# Refining a minibinder against an SCF ubiquitin ligase subunit

The starting design is a 70-residue, three-helix minibinder that lies against a subunit of the SCF E3 ubiquitin ligase complex. Its first two helices make most of the contacts, while the third touches the target near its C-terminus.

Target sequence: MVRLCSSDNKEFVVDNDIAERSILIKNMLGDLGDSEATIPLPKVSGAILSKIIEYMTYHRNDPPASDDDTVTDITAWDSEFIKLDQGTLFEIILAANYMDIKSLLDLGCKHVADMIKGKSVEELRTLFSIENDFTPEEEERIRKENSWLE

Starting design: SSKEERKEYLKTLLKILARAIRILKKEADEDDEEDEEEIEETLQNVLRAFEHLMDGEDFEEFIEEVLRRR

Predicted structure:
């Protein structure tokens, strides 16, 4: 059993095989040995960590993570799991990156990829609620720095 | 504080978008020129949509992530 502590001090007790789906946790357990120490996850809230534990639990019997370019097949469960509001989706993606859970990172980023493919500039700005916040002087500076884009 | 929060949001979003585009490129069918063109157009449209919000460091981080190898 592994004890995890979120950024807002919520604790979770998780079987070792489940927790080690996170390479971050696997490496920390290797460094600590069989210590009873609680593993802090300062970049992950309890709400997000709970959802990530749900993902790792479902995938506990998956093959070990691979470094190759192959994207793992997406199950029906995965498709339902990732139907999240945009804010939660981004927090899951960031937490997966921090915890080194490649399959979850890829699942989340694939969902984002489907959202953006084929979108116009205006549609992308609307989708992500982007407004031009810069002064004319700031815009000119940025345009000069990015002139190679044109 | 809300200006700083928007900047943090934009940096996060850019990292996610770069990774998403990298996934599109990896999954692309190399024999399908239209798919490759659509992915390149998506990249360019993302860059244009965020053009006024990125400084040079933001752009370098974005491109580095798009081109990142495993």
């Amino acid at each position: 059993m592994v004890r995890l502590c979120s950024s807002d001090n919520k604790e979770f007790v998780v079987d070792n095989d489940i927790a080690e789906r996170s390479i971050l946790i696997k490496n920390m357990l290797g460094d600590l040995g069989d210590s009873e120490a609680t593993i802090p996850l300062p970049k992950v809230s309890g709400a997000i960590l709970s959802k990530i534990i749900e993902y790792m639990t479902y995938h506990r019997n998956d093959p070990p993570a691979s470094d190759d370019d192959t994207v793992t097949d997406i199950t029906a469960w995965d498709s339902e799991f990732i139907k999240l509001d945009q804010g939660t989706l981004f927090e899951i993606i960031l937490a997966a990156n921090y915890m080194d859970i490649k399959s979850l990172l890829d699942l989340g980023c694939k969902h984002v990829a489907d959202m953006i493919k084929g979108k116009s500039v205006e549609e992308l700005r609307t989708l992500f609620s982007i407004e031009n916040d810069f002064t004319p002087e700031e815009e000119e500076r940025i345009r000069k720095e990015n002139s190679w884009l044109e | 504080s809300s200006k700083e929060e928007r900047k943090e949001y934009l940096k996060t979003l850019l990292k996610i978008l770069a990774r998403a585009i990298r996934i599109l490129k990896k999954e692309a069918d190399e024999d399908d020129e239209e798919d490759e063109e659509e992915i390149e157009e998506t990249l360019q449209n993302v860059l244009r949509a965020f053009e006024h919000l990125m400084d040079g460091e933001d752009f370098e981080e974005f491109i580095e992530e798009v081109l990142r190898r495993r």

On helix 1, binder Leu13, Ile16, Leu17 and Ala20 cover a hydrophobic surface that includes target Phe90, Val112, Ile116 and Phe128. Helix 2 follows the target's loop at Lys117 to Ser120 and continues toward Phe134 and Asn146.

All structures and binding changes here are a computer model's predictions, not observations. Each candidate is compared with the working design, the best one so far. Mutations are always in the binder, and residues numbered above 70 always belong to the target.

## The binder's ends and the target's C-terminal region

The first candidate has lysine in place of Arg6, which forms a salt bridge with target Asp133, and valine in place of Arg48, which rests against Val121. As a result, predicted affinity holds, and the starting design stays. Lys6 finds no lasting partner, while Val48 keeps both the Val121 contact and a backbone hydrogen bond to Arg125. Neither arginine seems essential.

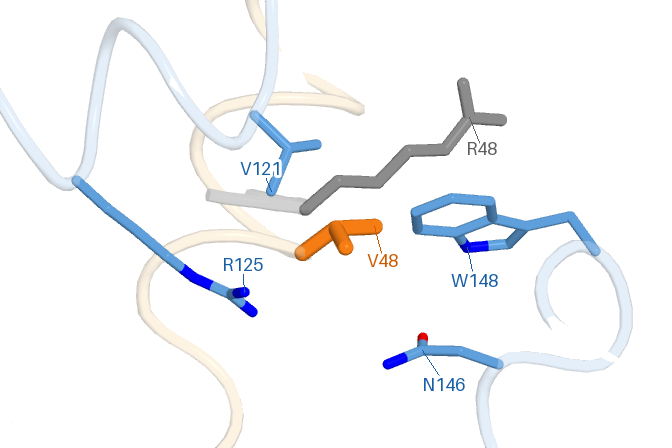
Valine in place of Arg48 near target Val121 and Arg125, with the old side chain gray, the new one orange and target residues blue. The close-ups each come from a single predicted structure, whose polar contacts are dashed; the text counts only contacts that most of the models share.

Next comes tyrosine in place of Arg70, the binder's last residue, which grazes target Asp69. In a word, the prediction is neutral, and the mutation is not kept. The ring settles against target Asp69, but contact between a chain end and a loop is probably too mobile to add much.

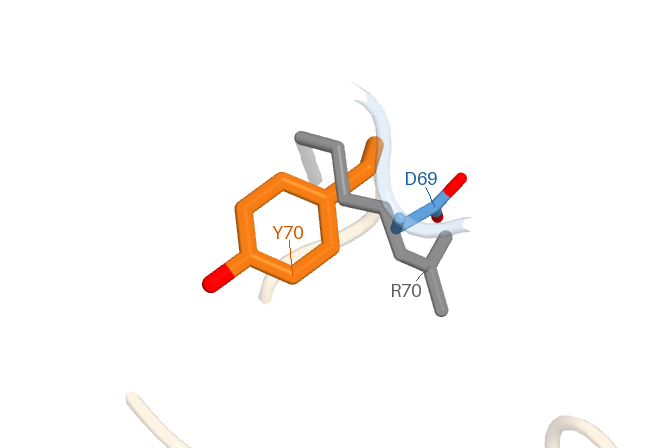
Tyrosine in place of Arg70 beside target Asp69, with the old binder overlaid on the new pose.

Another candidate has lysine in place of Thr12, which touches target Leu94, and isoleucine in place of Glu51, whose backbone bonds to Asn146 and whose side chain lies near Glu150. The model places it above the starting design, so it becomes the working design. Lys12 still touches Leu94, and Ile51 keeps the backbone bond while packing against Asn146 and Leu149. Trading repulsion between two acids for nonpolar contact is a plausible explanation, though the two mutations cannot be credited separately.

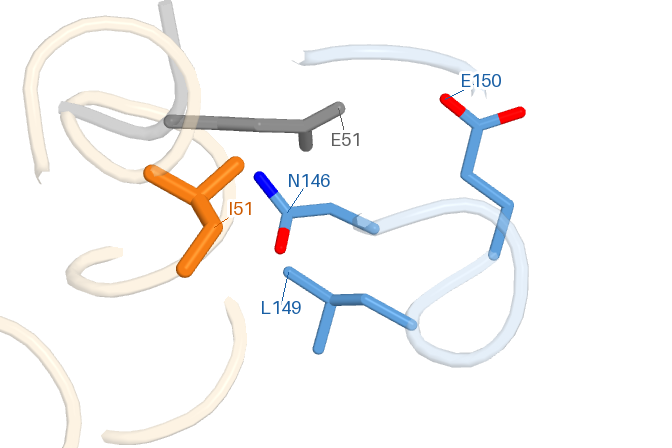
Isoleucine in place of Glu51, with target Asn146, Leu149 and Glu150.

Valine in place of that new Ile51 is then paired with leucine in place of Val46, which touches target Leu124. For predicted binding, the pair is harmful and is dropped. Both side chains keep their partners, but the backbone bond to Asn146 disappears, and binder Tyr9 leaves Phe90 and Ile130. Even conservative changes in size may shift how the helices sit.

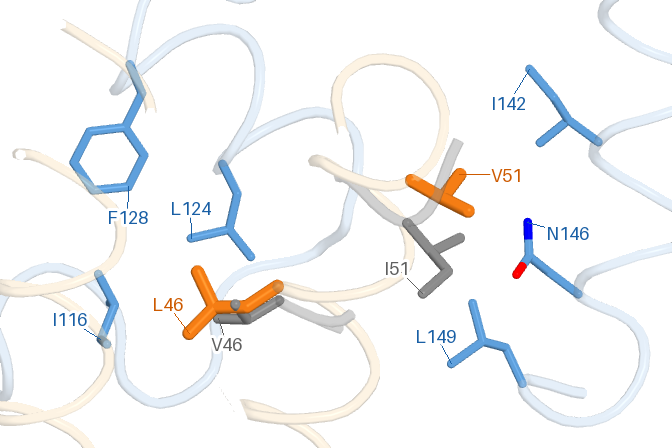
Valine in place of Ile51 and leucine in place of Val46, with target Leu124, Asn146 and Leu149.

## Helix 2 and the neighboring loops

Thr42 lies against target Ile116 and hydrogen-bonds to the backbone of Gly118. With tryptophan in its place, predicted affinity falls steeply, and the working design stands. Trp42 makes neither contact and only brushes Lys117, which loses its salt bridge with binder Asp35. The large ring probably cannot fit where a small hydroxyl-bearing side chain meets the loop.

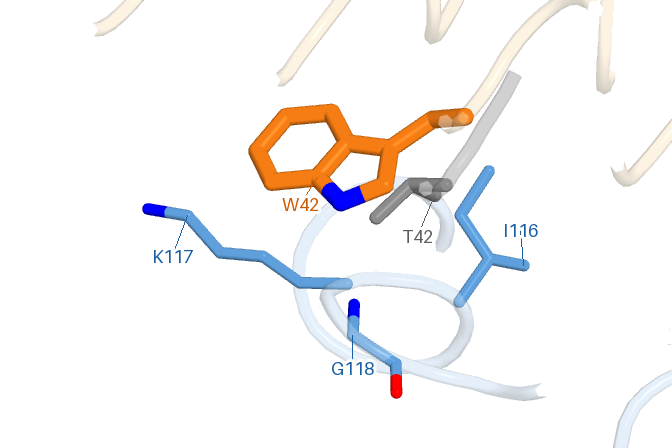
Tryptophan in place of Thr42, with target Ile116, Lys117 and Gly118.

Farther along, tyrosine goes in place of Leu53, which touches target Ile130, Asn132 and Phe134. The computed verdict is neutral, so leucine stays. Tyr53 adds a hydrogen bond to the backbone of Glu131, but binder Ala49 and Phe50 lose touch with Leu124. The gain and losses may cancel.

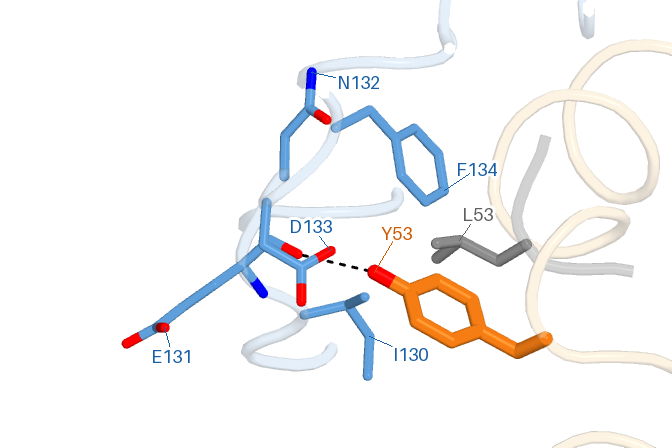
Tyrosine in place of Leu53 beside the target loop from Ile130 to Phe134.

Asn45 hydrogen-bonds to the backbone of target Lys119 and touches Val121. One candidate has aspartate in its place, along with histidine in place of Arg70, which now has no stable contact. The model ranks it below the working design, and it is set aside. His70 grazes target Asp68. Asp45 keeps Val121 but loses the hydrogen bond, and Thr42 loses its bond to Gly118 too. Aspartate lacks asparagine's side-chain donor, which may be what the loop needs.

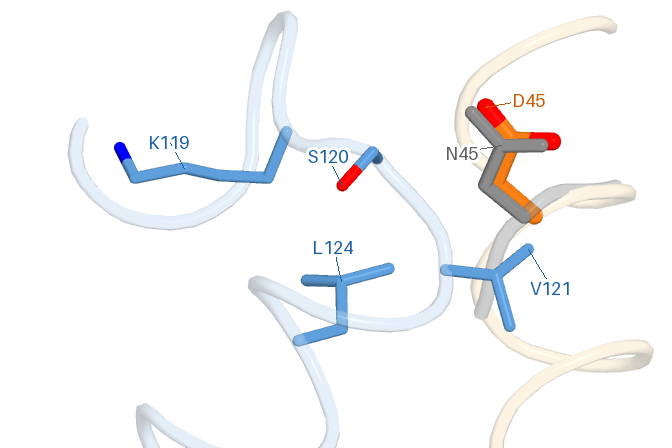
Aspartate in place of Asn45, with target Lys119, Ser120 and Val121.

The next has phenylalanine in place of the same Asn45 and leucine in place of Ile51, the neighbor of target Asn146 and Leu149. These mutations are very harmful to predicted binding and are discarded. Leu51 moves over to Ile142. Phe45 touches Val121, but the bonds to Lys119 and Gly118 are gone, as is the Asp35 salt bridge. Release of the loop is a likely factor, though the shift at position 51 may also count.

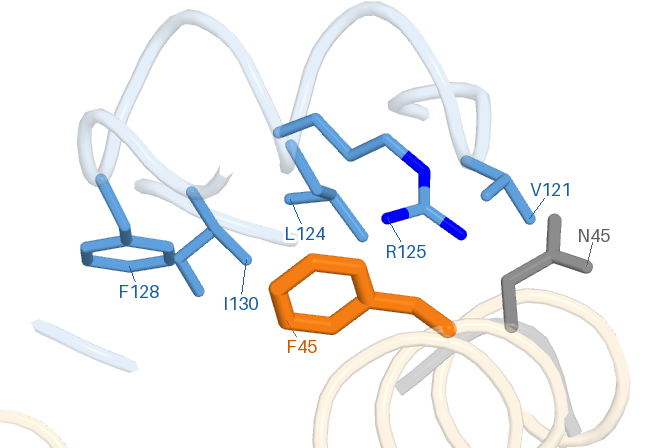
Phenylalanine in place of Asn45 near target Val121 and Leu124, with the old binder overlaid on the new pose.

## Across both interface helices

On helix 1, Glu27 lies against target Lys110 and forms a salt bridge with it. With aspartate in its place, modelled affinity is about the same, and glutamate stays. The shorter acid gives up the packing but keeps the salt bridge, suggesting that length matters little here.

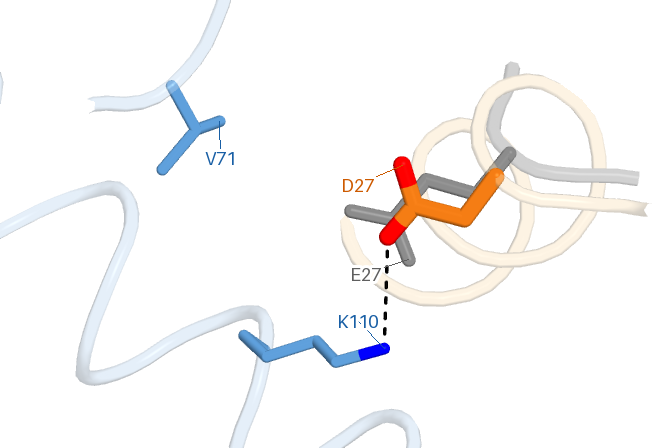
Aspartate in place of Glu27, with target Lys110 and Val71.

Now consider lysine in place of Ala20, which sits against target Val112 and Ala113, with alanine in place of Phe50, which contacts Leu124, Arg125, Phe128 and Ile130. I would sum up the prediction as much worse, and neither is kept. The model cannot place this binder reliably, so there are no new contacts to read. One mutation likely forces a long, charged chain into a tight space, and the other strips away a broad hydrophobic contact. Either could be enough.

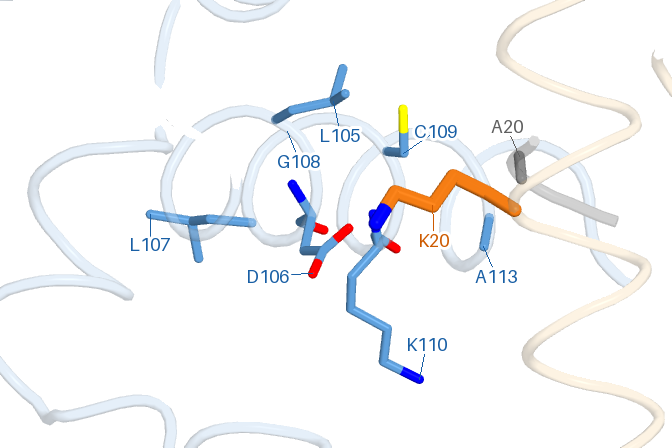
Lysine in place of Ala20 near target Cys109, Lys110 and Ala113, with the variant overlaid on the earlier design's pose.

Arg19 hydrogen-bonds to target Asn97 and touches Cys109. Asparagine in its place is combined with tryptophan in place of Thr42, the partner of Ile116 and Gly118. The model puts this candidate far below the working design, and it is dropped. Its binding position is too uncertain to interpret. Trp42 was already costly alone, so little can be inferred about Asn19.

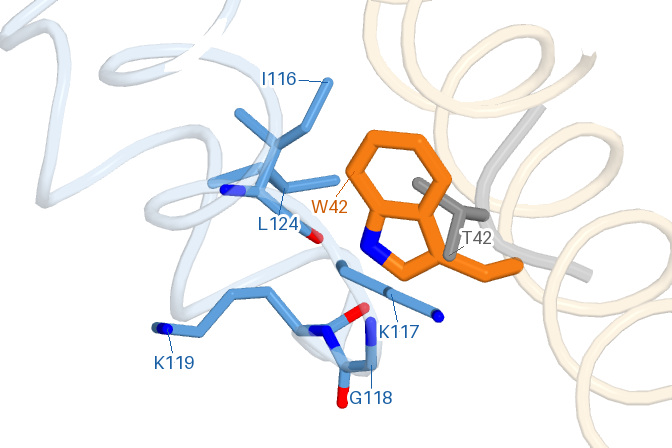
Tryptophan in place of Thr42 near target Ile116 to Lys119, with the variant overlaid on the earlier design's pose.

Another candidate has valine in place of Asn45, the partner of target Lys119 and Val121, and tyrosine in place of the free Arg70. The pair does great harm to predicted binding and is not retained. Tyr70 makes no lasting contact. Val45 touches Ser120, Val121 and Leu124, yet both hydrogen bonds to the loop vanish, along with the salt bridges from binder Asp35 and Glu38 to Lys117. Since Tyr70 alone was neutral in the starting design, valine is the likelier cause: extra packing apparently cannot replace this polar network.

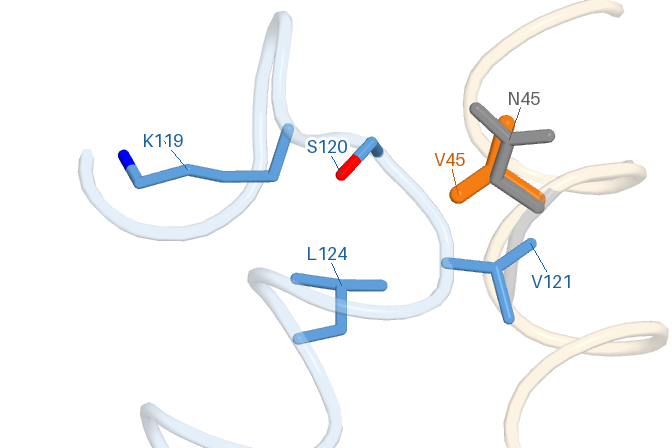
Valine in place of Asn45, with target Lys119, Ser120, Val121 and Leu124.

Leu10 only just reaches target Ile130. With phenylalanine in its place, expected affinity holds, and the working design is unchanged. The ring makes fuller contact with Ile130, while binder Ala49 slips off Leu124, perhaps offsetting a small gain.

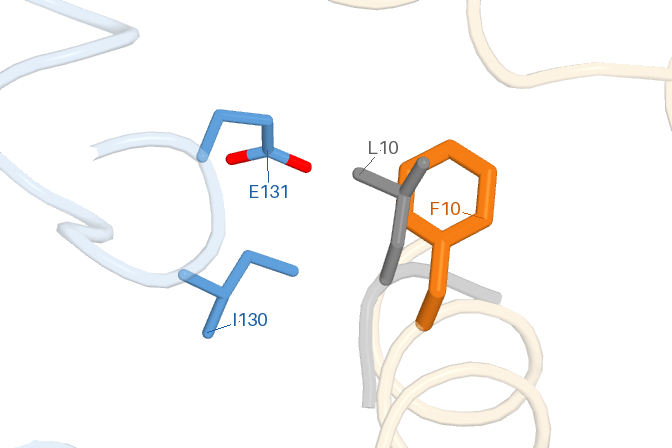
Phenylalanine in place of Leu10, with target Ile130 and Glu131.

The following candidate has leucine in place of Glu38, which forms a salt bridge with target Lys117, and tyrosine in place of Ala49, which touches Val121 and Leu124. Put in one word, the prediction is worse, so both are dropped. Leu38 stays against the loop but cannot pair with its charge. Tyr49 reaches Phe128 and the backbone of Ile130, while binder Phe50 loses Leu124 and Arg125. The missing salt bridge, crowding by the ring, or both may be responsible.

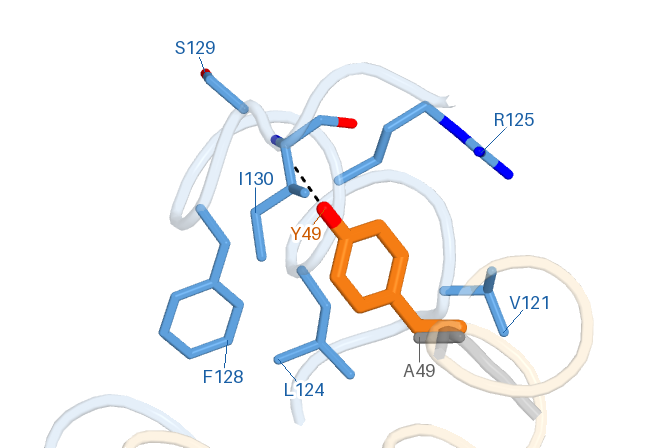
Tyrosine in place of Ala49, with target Val121, Leu124, Arg125, Phe128 and Ile130.

Leu17 nestles against target Ile116 and Phe128. Histidine in its place comes with leucine in place of Glu27, the charged partner of Lys110. The model ranks the pair far beneath the working design, which stands. Both new residues keep their neighbors, but the chemistry changes: His17 brings a polar ring into a hydrophobic patch, and Leu27 forfeits the salt bridge. Both probably cost something, in unknown shares.

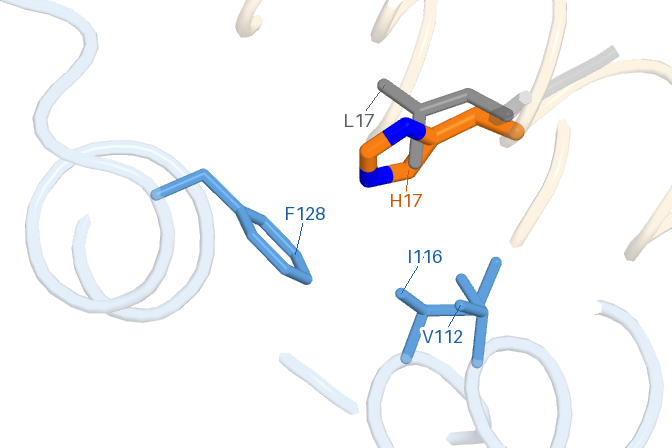
Histidine in place of Leu17, with target Val112, Ile116 and Phe128.

## The flank of helix 1 and the length of helix 2

Phenylalanine now goes in place of Lys15, which has no consistent contact with the target. For predicted binding, this is beneficial, and the candidate becomes the working design. Phe15 packs against Leu94 and Asn97, likely extending the hydrophobic interface from a previously idle position. The gain comes despite the loss of some polar contacts, including binder Arg19's bond to Asn97 and Glu38's salt bridge with Lys117.

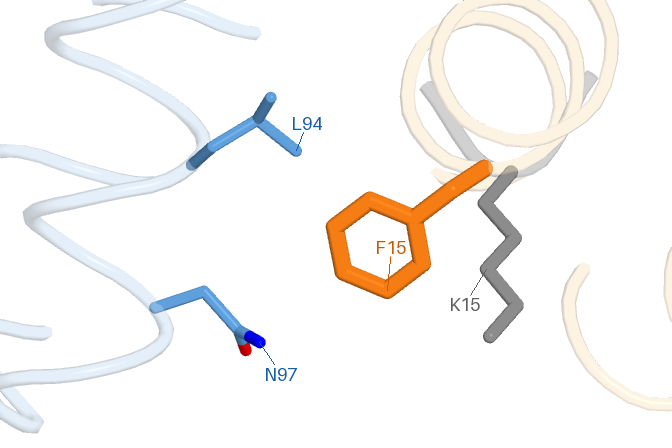
Phenylalanine in place of Lys15, with target Leu94 and Asn97.

On this background, asparagine goes in place of Arg19, which now touches target Leu105 and Cys109, and aspartate in place of His52, which touches Phe134 and Ile142. Predicted affinity stays level, and neither is carried forward. Asn19 keeps only Cys109, and Asp52 hardly reaches its neighbors. The lost contacts may be minor, or offset by new ones such as a salt bridge from binder Lys3 to Glu138.

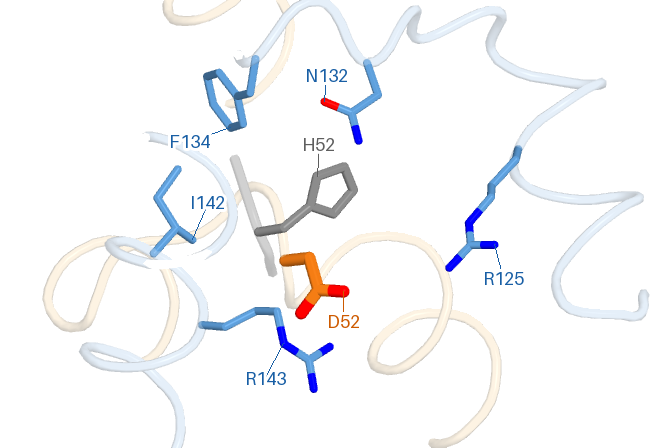
Aspartate in place of His52, with target Phe134 and Ile142.

Tryptophan in place of Thr42, still the partner of target Ile116 and Gly118, is also combined with tyrosine in place of Leu53, which now touches only Ile130. The computed result is far worse, and the pair is discarded. Tyr53 spreads along its loop and again bonds to Glu131. Trp42 leans on Lys117 and Gly118, but the hydrogen bond is lost and binder Asp35 and Glu38 disengage from Lys117. Their earlier separate results point to tryptophan as the cause.

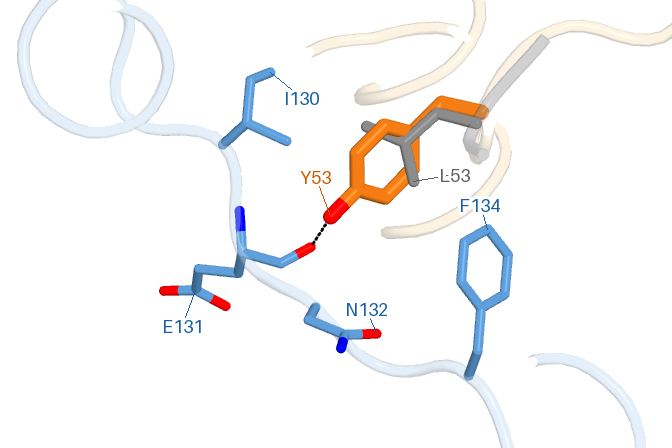
Tyrosine in place of Leu53, with target Ile130, Glu131, Asn132 and Phe134.

## What this target wants from a binder

The best design carries lysine in place of Thr12, phenylalanine in place of Lys15 and isoleucine in place of Glu51. It is predicted to bind better than the starting design, with a confidently modelled interface.

Final design: SSKEERKEYLKKLLFILARAIRILKKEADEDDEEDEEEIEETLQNVLRAFIHLMDGEDFEEFIEEVLRRR

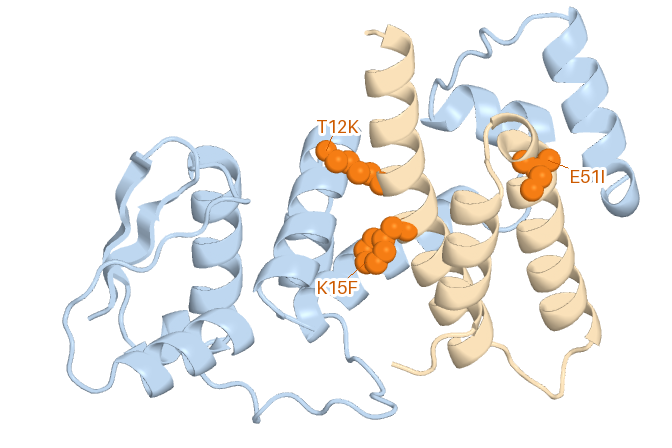
The final complex, with the target pale blue, the binder pale orange and the side chains that differ from the start as orange spheres.

The predictions favor a hydrophobic center, with binder Leu13, Ile16, Leu17 and Phe50 covering the target surface around Phe90, Ile116 and Phe128, and a small residue at position 20. Leu13 and Ile16 were never varied, and the others changed only in pairs. At the margins, the model favors an aromatic ring at position 15 against Leu94, the only gain traced to a single mutation. Isoleucine at 51, beside Leu149, also appears to suit the target.

Along the target's Lys117 loop, the predictions favor compact hydrogen-bond donors, Thr42 and Asn45, with Asp35 nearby to pair with the lysine. Either acid at position 27 serves for Lys110. Binder positions 6, 10, 19, 48, 52, 53 and 70 tolerate some change without predicted gain.

The predictions argue against bulk at position 42 and against losing the donor at 45. Less directly, they disfavor large residues at 20 and 49, a polar one at 17, a small one at 50, and an acid beside target Glu150.